# A nanobody against a Caloramator ROK family protein

The target was a ROK family protein from an unclassified Caloramator, possibly a single domain of it.

Target sequence: MTIHELSLMGDERAICAINRAAEYLGLAVANLINTFNPQLIVLGGDLIDVNDYYLNGTIENAKKYALPDLYESCTIKRADTKGDAIIKGATVLVLDNLFDNI

Starting nanobody, numbered sequentially along the chain: QVQLVESGGGSVQAGGSLRLSCAASGVTLSNYNTGWFRQAPGKQREFVAAIFEKDDGIYYADSVKGRFTITRDNAKNTMYLQMDSLKPEDTAVYYCNAVIPSPGGYIYPYWGQGTQVTVSS

Folding the sequences together gives this model.
Amino acid sequence: MTIHELSLMGDERAICAINRAAEYLGLAVANLINTFNPQLIVLGGDLIDVNDYYLNGTIENAKKYALPDLYESCTIKRADTKGDAIIKGATVLVLDNLFDNI
Amino acid sequence: QVQLVESGGGSVQAGGSLRLSCAASGVTLSNYNTGWFRQAPGKQREFVAAIFEKDDGIYYADSVKGRFTITRDNAKNTMYLQMDSLKPEDTAVYYCNAVIPSPGGYIYPYWGQGTQVTVSS
């Protein structure tokens, strides 16, 4: 079973790993927001693409550490299967493959 | 406050059946991923069965497939585990859980107190 499936089932190790990874990625997203003042951050990766606990945890951690005005002017979302290819402007792409090596 | 209360445990001979219940309060079970785990003496807690928040996600551990059935009664806010063809290896304390996200994005598995199942040879 994948970390994604284990987290949905309540496996404590998978949940702990997701909580810690969301804290790490959220802090990184906040640093990008504070550094670049982007309008859009697009998150991608095997786990972030499918696991809502990870996505939402990342967004909440970014909110916690980003400057409030910059956070509120920035959209953070998961990559769409095709829609994000059309997005233009100040965009930051973050790929997270942390769980590939667990 | 979230409370999960298991019931229906007991002693049974090998080949017998039991039905466990997990009654929930302070949370609506159908809004979350929920399931059953068990812990035998001297072993770590192990997965048994789960119902995902979405209607089509039911999963079983390989050791219980075809013998156990997980269901949920949303009107009673209660989850069940029907255990058939019980084996001595199924002897354990059975726990229900719900995986609940907090407002800060941290996720928590909530557990009941457990109900003992004992299967004699």
């Amino acid at each position: 079973m994948t970390i994604h499936e284990l987290s949905l089932m309540g496996d404590e190790r998978a949940i702990c790993a997701i909580n810690r990874a969301a804290e790490y990625l959220g802090l990184a997203v906040a640093n990008l927001i504070n550094t670049f003042n982007p309008q859009l951050i697009v998150l991608g990766g095997d786990l972030i693409d499918v696991n809502d606990y990870y996505l939402n945890g990342t967004i909440e951690n970014a909110k916690k550490y980003a400057l409030p005005d910059l956070y509120e002017s920035c959209t953070i979302k998961r990559a769409d299967t095709k829609g994000d290819a059309i997005i233009k402007g100040a965009t930051v792409l973050v790929l997270d493959n942390l769980f590939d090596n667990i | 406050q979230v409370q999960l209360v298991e019931s229906g445990g007991g002693s049974v001979q090998a080949g017998g059946s039991l039905r466990l219940s997990c009654a929930a309060s302070g949370v609506t079970l159908s809004n979350y991923n929920t399931g059953w785990f068990r812990q035998a003496p001297g072993k770590q807690r192990e997965f048994v069965a789960a119902i995902f928040e979405k209607d089509d996600g039911i999963y079983y551990a390989d050791s219980v497939k075809g013998r156990f059935t997980i269901t949920r009664d949303n009107a009673k806010n209660t989850m069940y585990l029907q255990m058939d063809s019980l084996k001595p290896e199924d002897t354990a304390v059975y726990y229900c859980n719900a995986v609940i996200p907090s407002p800060g994005g941290y996720i928590y598995p909530y557990w009941g107190q457990g109900t003992q199942v004992t299967v004699s040879s």

All structures and binding outcomes here were computed, and none was tested by experiment.

## CDR1 and the target's Leu8 and Tyr53

The first trial was Asn33Met in CDR1, where the binder's asparagine lay against target Leu8 and hydrogen-bonded to target Tyr53. The result was a large predicted loss. The variant could not be placed reliably on the target, perhaps because methionine is longer and cannot reproduce the amide's hydrogen bond.

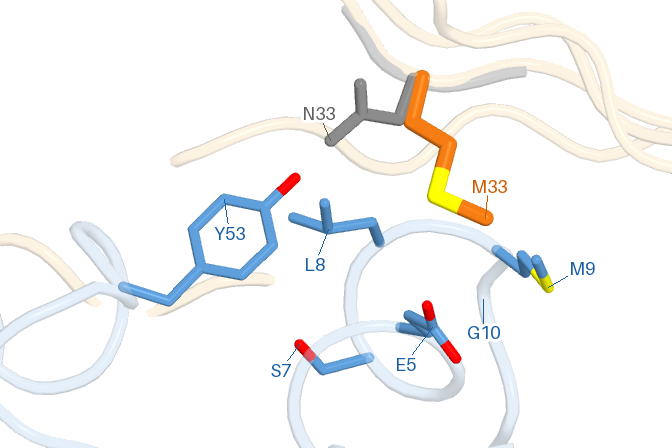
Asn33Met overlaid on the starting pose near target Leu8, Met9 and Tyr53, with the old side chain gray, the new one orange and target residues blue. The close-ups each come from a single predicted structure, whose polar contacts are dashed; the description keeps to bonds found in a majority of the models.

Asn33Tyr replaced the same Leu8 and Tyr53 contact residue with an aromatic ring bearing a hydroxyl. Predicted affinity decreased, and the binding mode was again uncertain. Tyrosine can form hydrogen bonds, but its hydroxyl lies much farther from the backbone, so the site probably suited a short polar side chain.

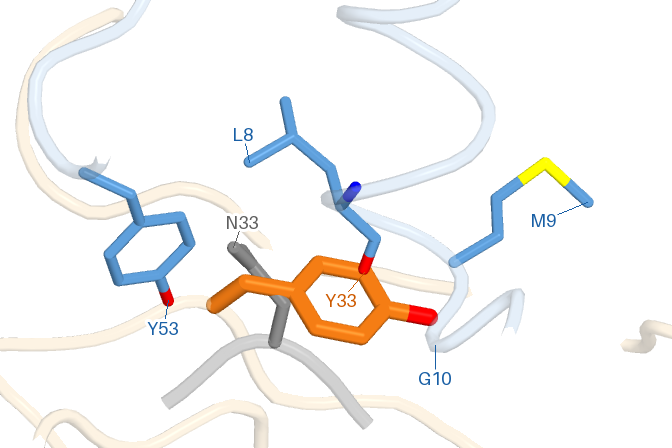
Asn33Tyr beside target Leu8, Met9, Gly10 and Tyr53.

## CDR3 and CDR2 contacts

Asn97Lys + Ile107Met altered CDR3. Binder Asn97 grazed target Met9 and Gly10, while Ile107 rested on target Ile15 and Tyr53 and hydrogen-bonded through its backbone to target Asn19. The pair was expected to hurt badly. No dependable complex emerged, and either the new charge or the loss of a branched side chain could have been responsible.

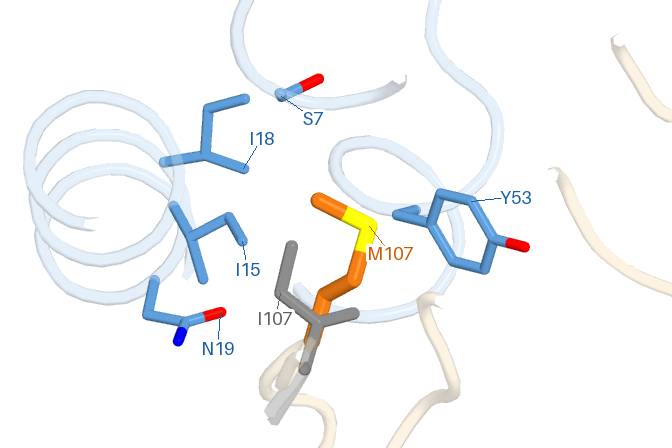
Ile107Met near target Ile15, Ile18, Asn19 and Tyr53.

Next came Phe52Met + Gly104Asp. Phe52 in CDR2 covered target Leu8 and Met9, and Gly104 in CDR3 only brushed target Glu60. This was a predicted gain, and the variant became the incumbent, the design on which later trials were built. Met52 kept the phenylalanine's partners, the backbone of Asp104 hydrogen-bonded to target Lys64, and binder Asn33 added a hydrogen bond to the backbone of target Leu8. A flexible methionine may have fitted the hydrophobic patch better, and an acid near a lysine is plausible, but the trial did not separate these effects.

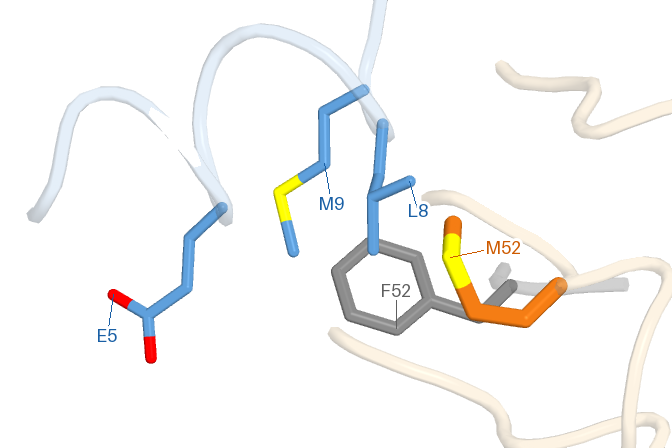
Phe52Met beside target Glu5, Leu8 and Met9.

Ile107Leu exchanged the binder residue touching target Ile15, Tyr53 and Asn19 for its isomer. Predicted affinity fell. Leucine retained the same partners and the backbone hydrogen bond, so the contacts did not explain the loss. Isoleucine branches at the beta carbon, closer to the backbone than leucine does, which may have mattered for the fit or the loop's shape.

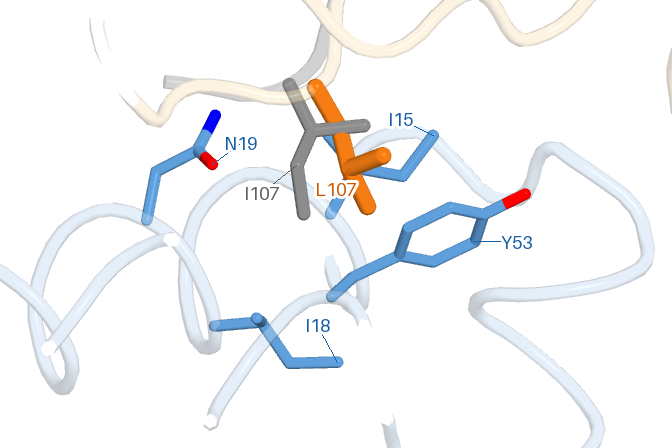
Ile107Leu among target Ile15, Ile18, Asn19 and Tyr53.

Glu53Leu replaced a CDR2 residue that had no lasting contact with the target. It was expected to hurt. Leu53 also stayed clear of the target, but the binder settled differently: its Phe47 moved from target Met9 to Leu6, and its Met52 and Tyr59 met target Met1. Binder Asn33 lost its hydrogen bonds to target Leu8 and Tyr53. The harm therefore seemed indirect, possibly passed on through the conformation of CDR2.

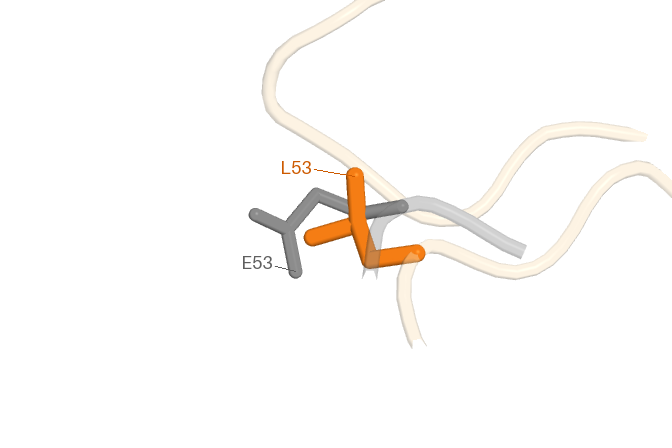
Glu53Leu with the earlier binder overlaid on the variant's pose, and no target residue near enough to be drawn.

## The target's Asn19 and Glu23

In the incumbent, Tyr106 of CDR3 lay against target Asn19 and Glu23 and hydrogen-bonded to the glutamate. Tyr106Phe removed its hydroxyl. Predicted affinity was essentially unchanged, and the incumbent stayed. Phenylalanine kept both partners without the hydrogen bond, suggesting that this bond added little, as is common when water can compete for polar groups.

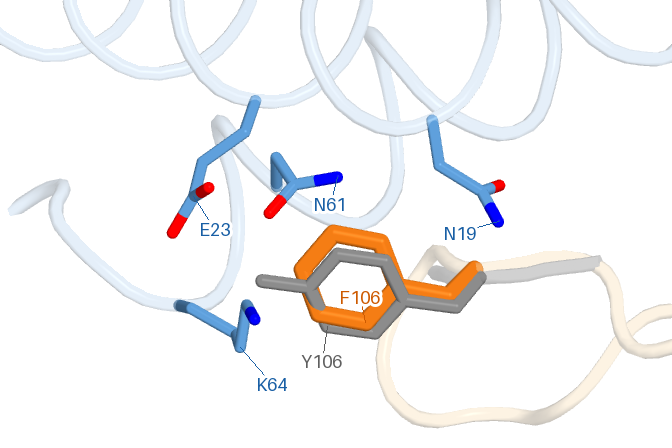
Tyr106Phe near target Asn19, Glu23, Asn61 and Lys64.

Tyr106Asn instead swapped the whole ring that spanned target Asn19 and Glu23 for a small amide. A predicted loss followed. Asn106 still touched Asn19 but no longer reached Glu23. Taken with the phenylalanine result, this pointed to the ring's size and flat surface as the useful features.

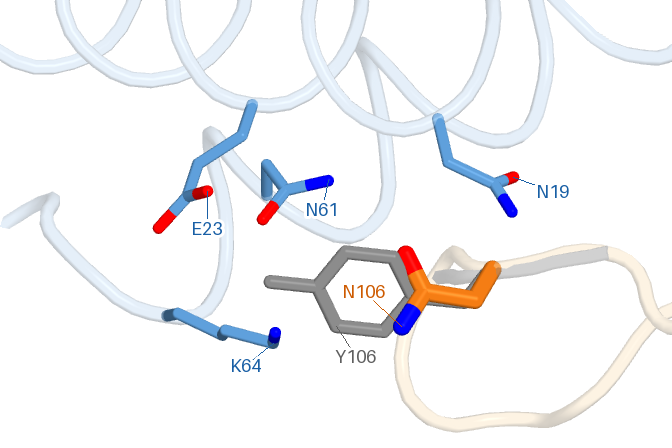
Tyr106Asn near target Asn19, Glu23, Asn61 and Lys64.

## Around CDR2 and the CDR3 loop

Lys54Thr shortened a CDR2 side chain that only skimmed target Asp52. The prediction hardly moved, and the replacement was not kept. Thr54 made no persistent contact, so any attraction between the lysine and the aspartate had probably been minor.

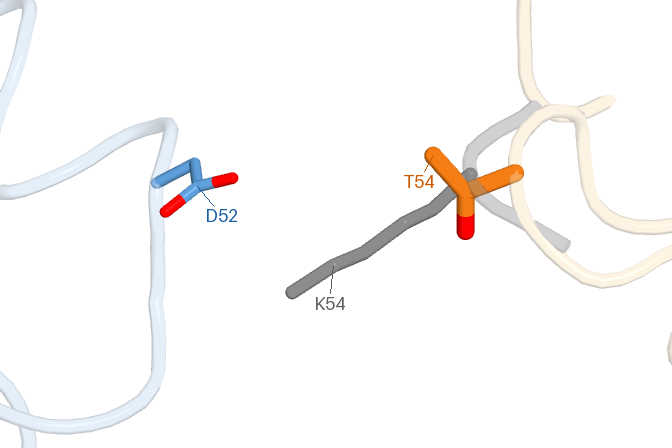
Lys54Thr and target Asp52.

Ile107Leu + Tyr108Glu changed the binder residue facing target Ile15, Tyr53 and Asn19 together with a neighbor that did not regularly touch the target. Predicted affinity decreased sharply, and the complex was poorly defined. Since Ile107Leu alone had cost less, Glu108 probably added to the damage, perhaps by removing a ring that supported the loop.

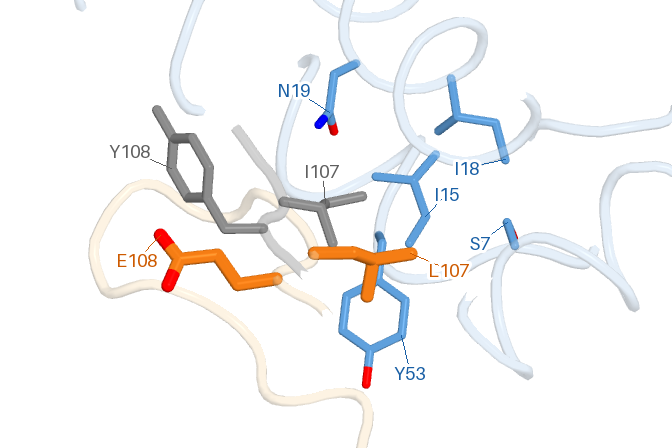
Ile107Leu + Tyr108Glu, with target Ile15, Ile18, Asn19 and Tyr53.

Ala50Trp put a large ring into CDR2, where alanine made only glancing contact with target Met9. It was expected neither to help nor to hurt, and was not carried forward. Trp50 nevertheless spread over target Leu8, Met9 and Gly10 and hydrogen-bonded to the Leu8 backbone. The cost of accommodating so much bulk may have offset these contacts.

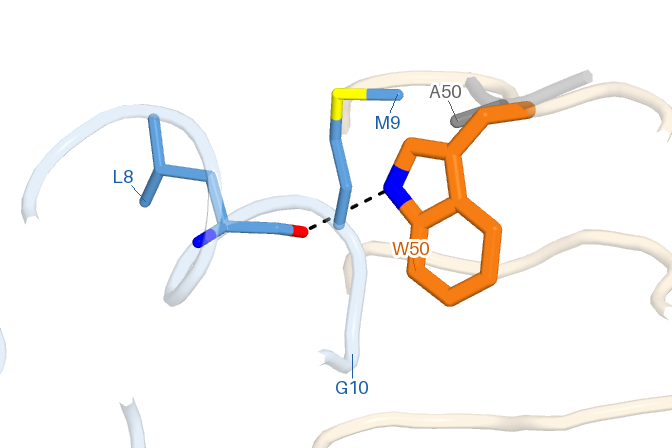
Ala50Trp beside target Leu8, Met9 and Gly10.

Asp104Ser revisited the binder position whose backbone hydrogen-bonded to target Lys64. The outcome was a predicted loss. Serine gave up that bond and merely brushed target Glu60 and Asn61. Aspartate's charge may have helped hold the loop near the lysine. This supported a role for Asp104, although it left the contribution of Met52 unknown.

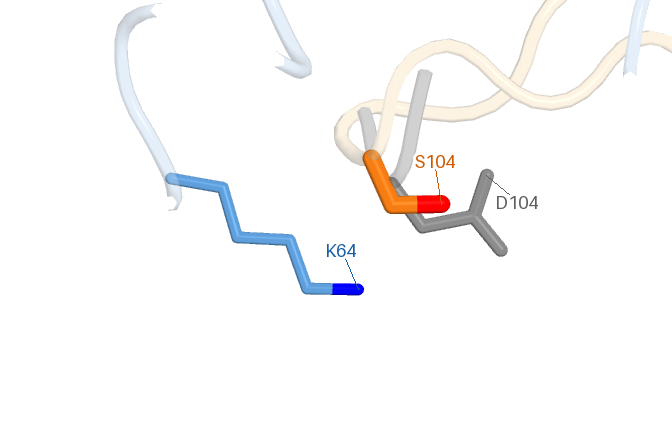
Asp104Ser and target Lys64.

Asn33Asp + Asp104Asn traded an amide and an acid. Binder Asn33 hydrogen-bonded to target Tyr53 and the Leu8 backbone, and Asp104 was linked to target Lys64. The predicted loss was large, with no trustworthy placement of the binder. Aspartate cannot donate a side-chain hydrogen bond to a backbone carbonyl, and Asn104 lacked the charge to attract lysine, so either replacement could have contributed.

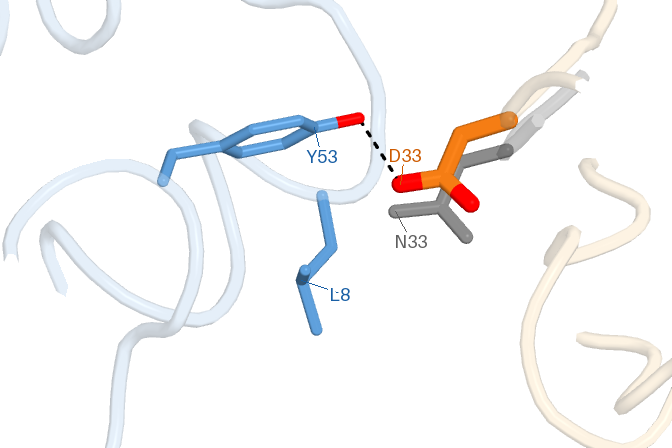
Asn33Asp beside target Leu8 and Tyr53.

## CDR3 along the target's Ile15 and Glu60

Pro109Val replaced a CDR3 proline that, in the incumbent, rested on target Ile15. Predicted affinity increased greatly, and this variant became the incumbent. Val109 touched target Glu12 as well as Ile15. Valine probably filled the space against the helix better, and it also freed the backbone from proline's ring constraint.

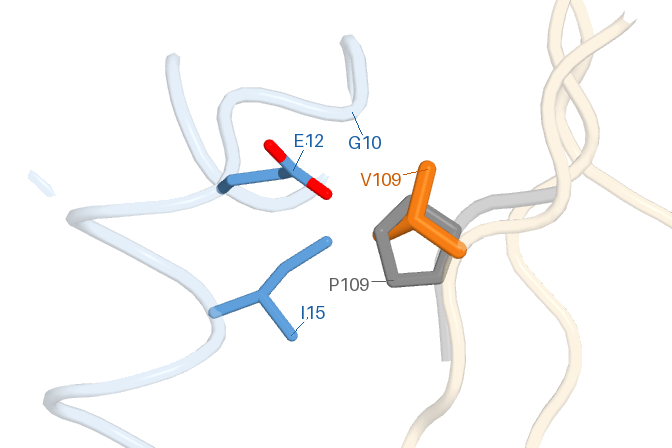
Pro109Val beside target Gly10, Glu12 and Ile15.

Ile107Val trimmed a carbon from the binder residue that met target Ile15 and Tyr53 and bonded through its backbone to Asn19. The replacement was expected to help and was carried forward. Valine kept all these interactions, so the contacts alone did not explain the gain. With leucine having done worse than isoleucine, albeit before Val109 was present, the position appeared to prefer a compact, beta-branched side chain.

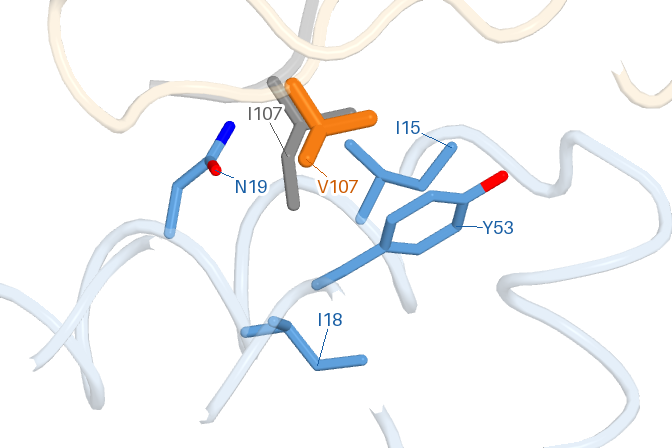
Ile107Val among target Ile15, Ile18, Asn19 and Tyr53.

Gly105Tyr added a ring where the binder's glycine passed lightly by target Asn19, Gly57 and Glu60. It brought a large predicted loss. Tyr105 reached target Asn56 and Glu60, and binder Phe37, Gln44 and Ala50 found new contacts with target Asp11, Arg13 and Met9, respectively. However, the binder's Asn33 lost its hydrogen bond to Tyr53, Phe37 left Gly10, and Val99 left Ile15. The bulky ring likely pried the binder away from its central contacts.

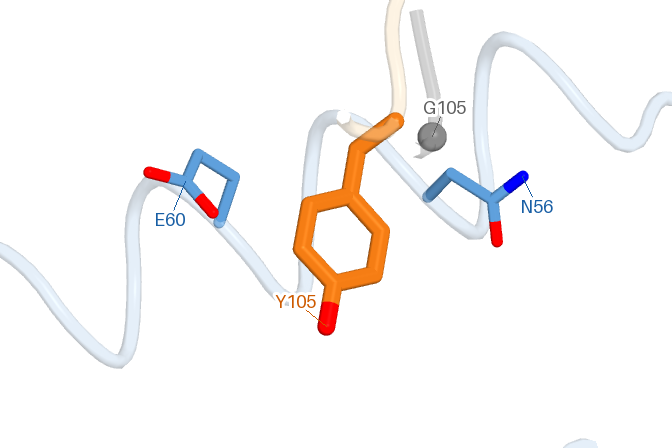
Gly105Tyr near target Asn56 and Glu60, with the earlier binder overlaid on the variant's pose.

Gly105Tyr + Tyr106Asn combined that replacement with removal of the neighboring ring, which lay on target Asn19 and Glu23. Predicted affinity again dropped steeply. The binder changed position, with Tyr105 against target Asn56 and Asn106 only grazing target Tyr53. Binder Asn33, Phe37 and Val99 lost the same contacts as in the previous trial, and Val99 turned to target Met9. Shrinking the neighbor apparently did not make room for a tyrosine at 105.

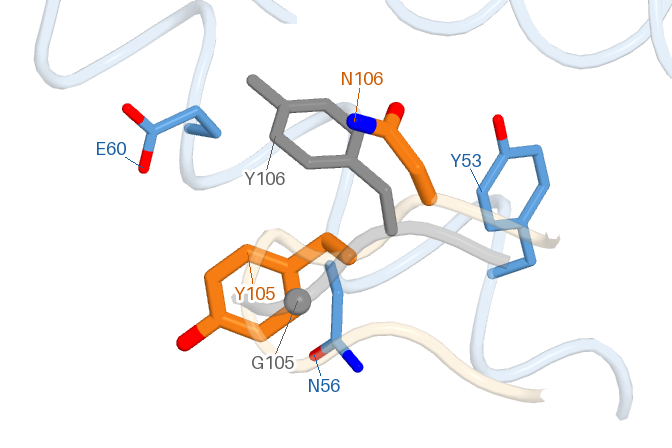
Gly105Tyr + Tyr106Asn near target Tyr53, Asn56 and Glu60, with the earlier binder overlaid on the variant's pose.

Val109Tyr enlarged the binder side chain that now sat among target Gly10, Glu12 and Ile15. This was expected to hurt severely. No convincing binding mode was found, probably because a space that suited valine was too tight for an aromatic ring.

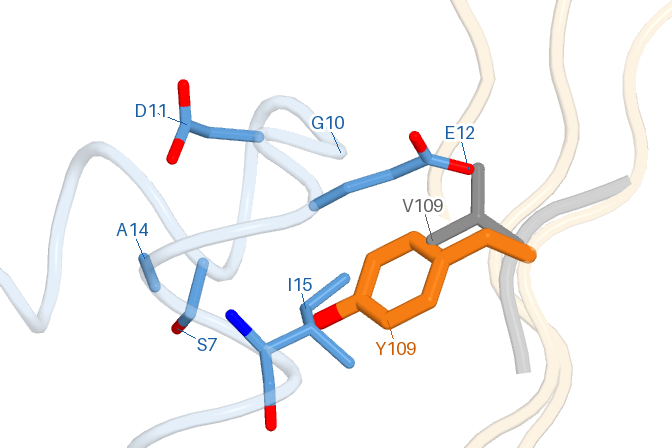
Val109Tyr overlaid on the incumbent's pose near target Gly10, Asp11, Glu12 and Ile15.

## The final complex

The best design carried Phe52Met + Gly104Asp + Ile107Val + Pro109Val. It was a large predicted gain over the start, with a confidently modelled interface.

Final sequence: QVQLVESGGGSVQAGGSLRLSCAASGVTLSNYNTGWFRQAPGKQREFVAAIMEKDDGIYYADSVKGRFTITRDNAKNTMYLQMDSLKPEDTAVYYCNAVIPSPDGYVYVYWGQGTQVTVSS

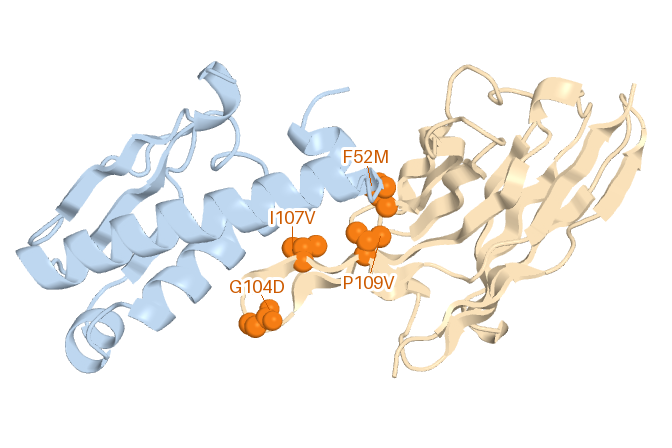
The whole final complex, with the target pale blue, the binder pale orange and side chains that differ from the start as orange spheres.

## What the target wants from a binder

The predictions favored close, mostly hydrophobic packing on the target's helical Ile15 and Tyr53. Binder Val99 and Val107 met both, Pro101 lay on Tyr53, and Val109 fitted among Gly10, Glu12 and Ile15. Compact, beta-branched valine did best at both 107 and 109. The adjoining target patch of Leu8, Met9 and Gly10 was covered by binder Phe37, Phe47, Met52 and Tyr59.

The modelled polar anchors were binder Asn33 to target Tyr53, the backbone of binder Val107 to target Asn19, and binder Trp111 to target Glu12, although the tryptophan was never varied. The predictions favored a short amide at 33 and an aromatic ring at 106, with or without a hydroxyl. At 104 they preferred aspartate to serine, though its bond to target Lys64 was not among the final design's main contacts.

They argued against larger side chains at binder positions 33, 105 and 109, leucine at 107, and a small amide at 106. Leucine at 53 was also disfavored, despite lying outside the interface. New contacts alone did not raise predicted affinity, and designs fared worse when those contacts came at the expense of the hold on target Ile15 and Tyr53.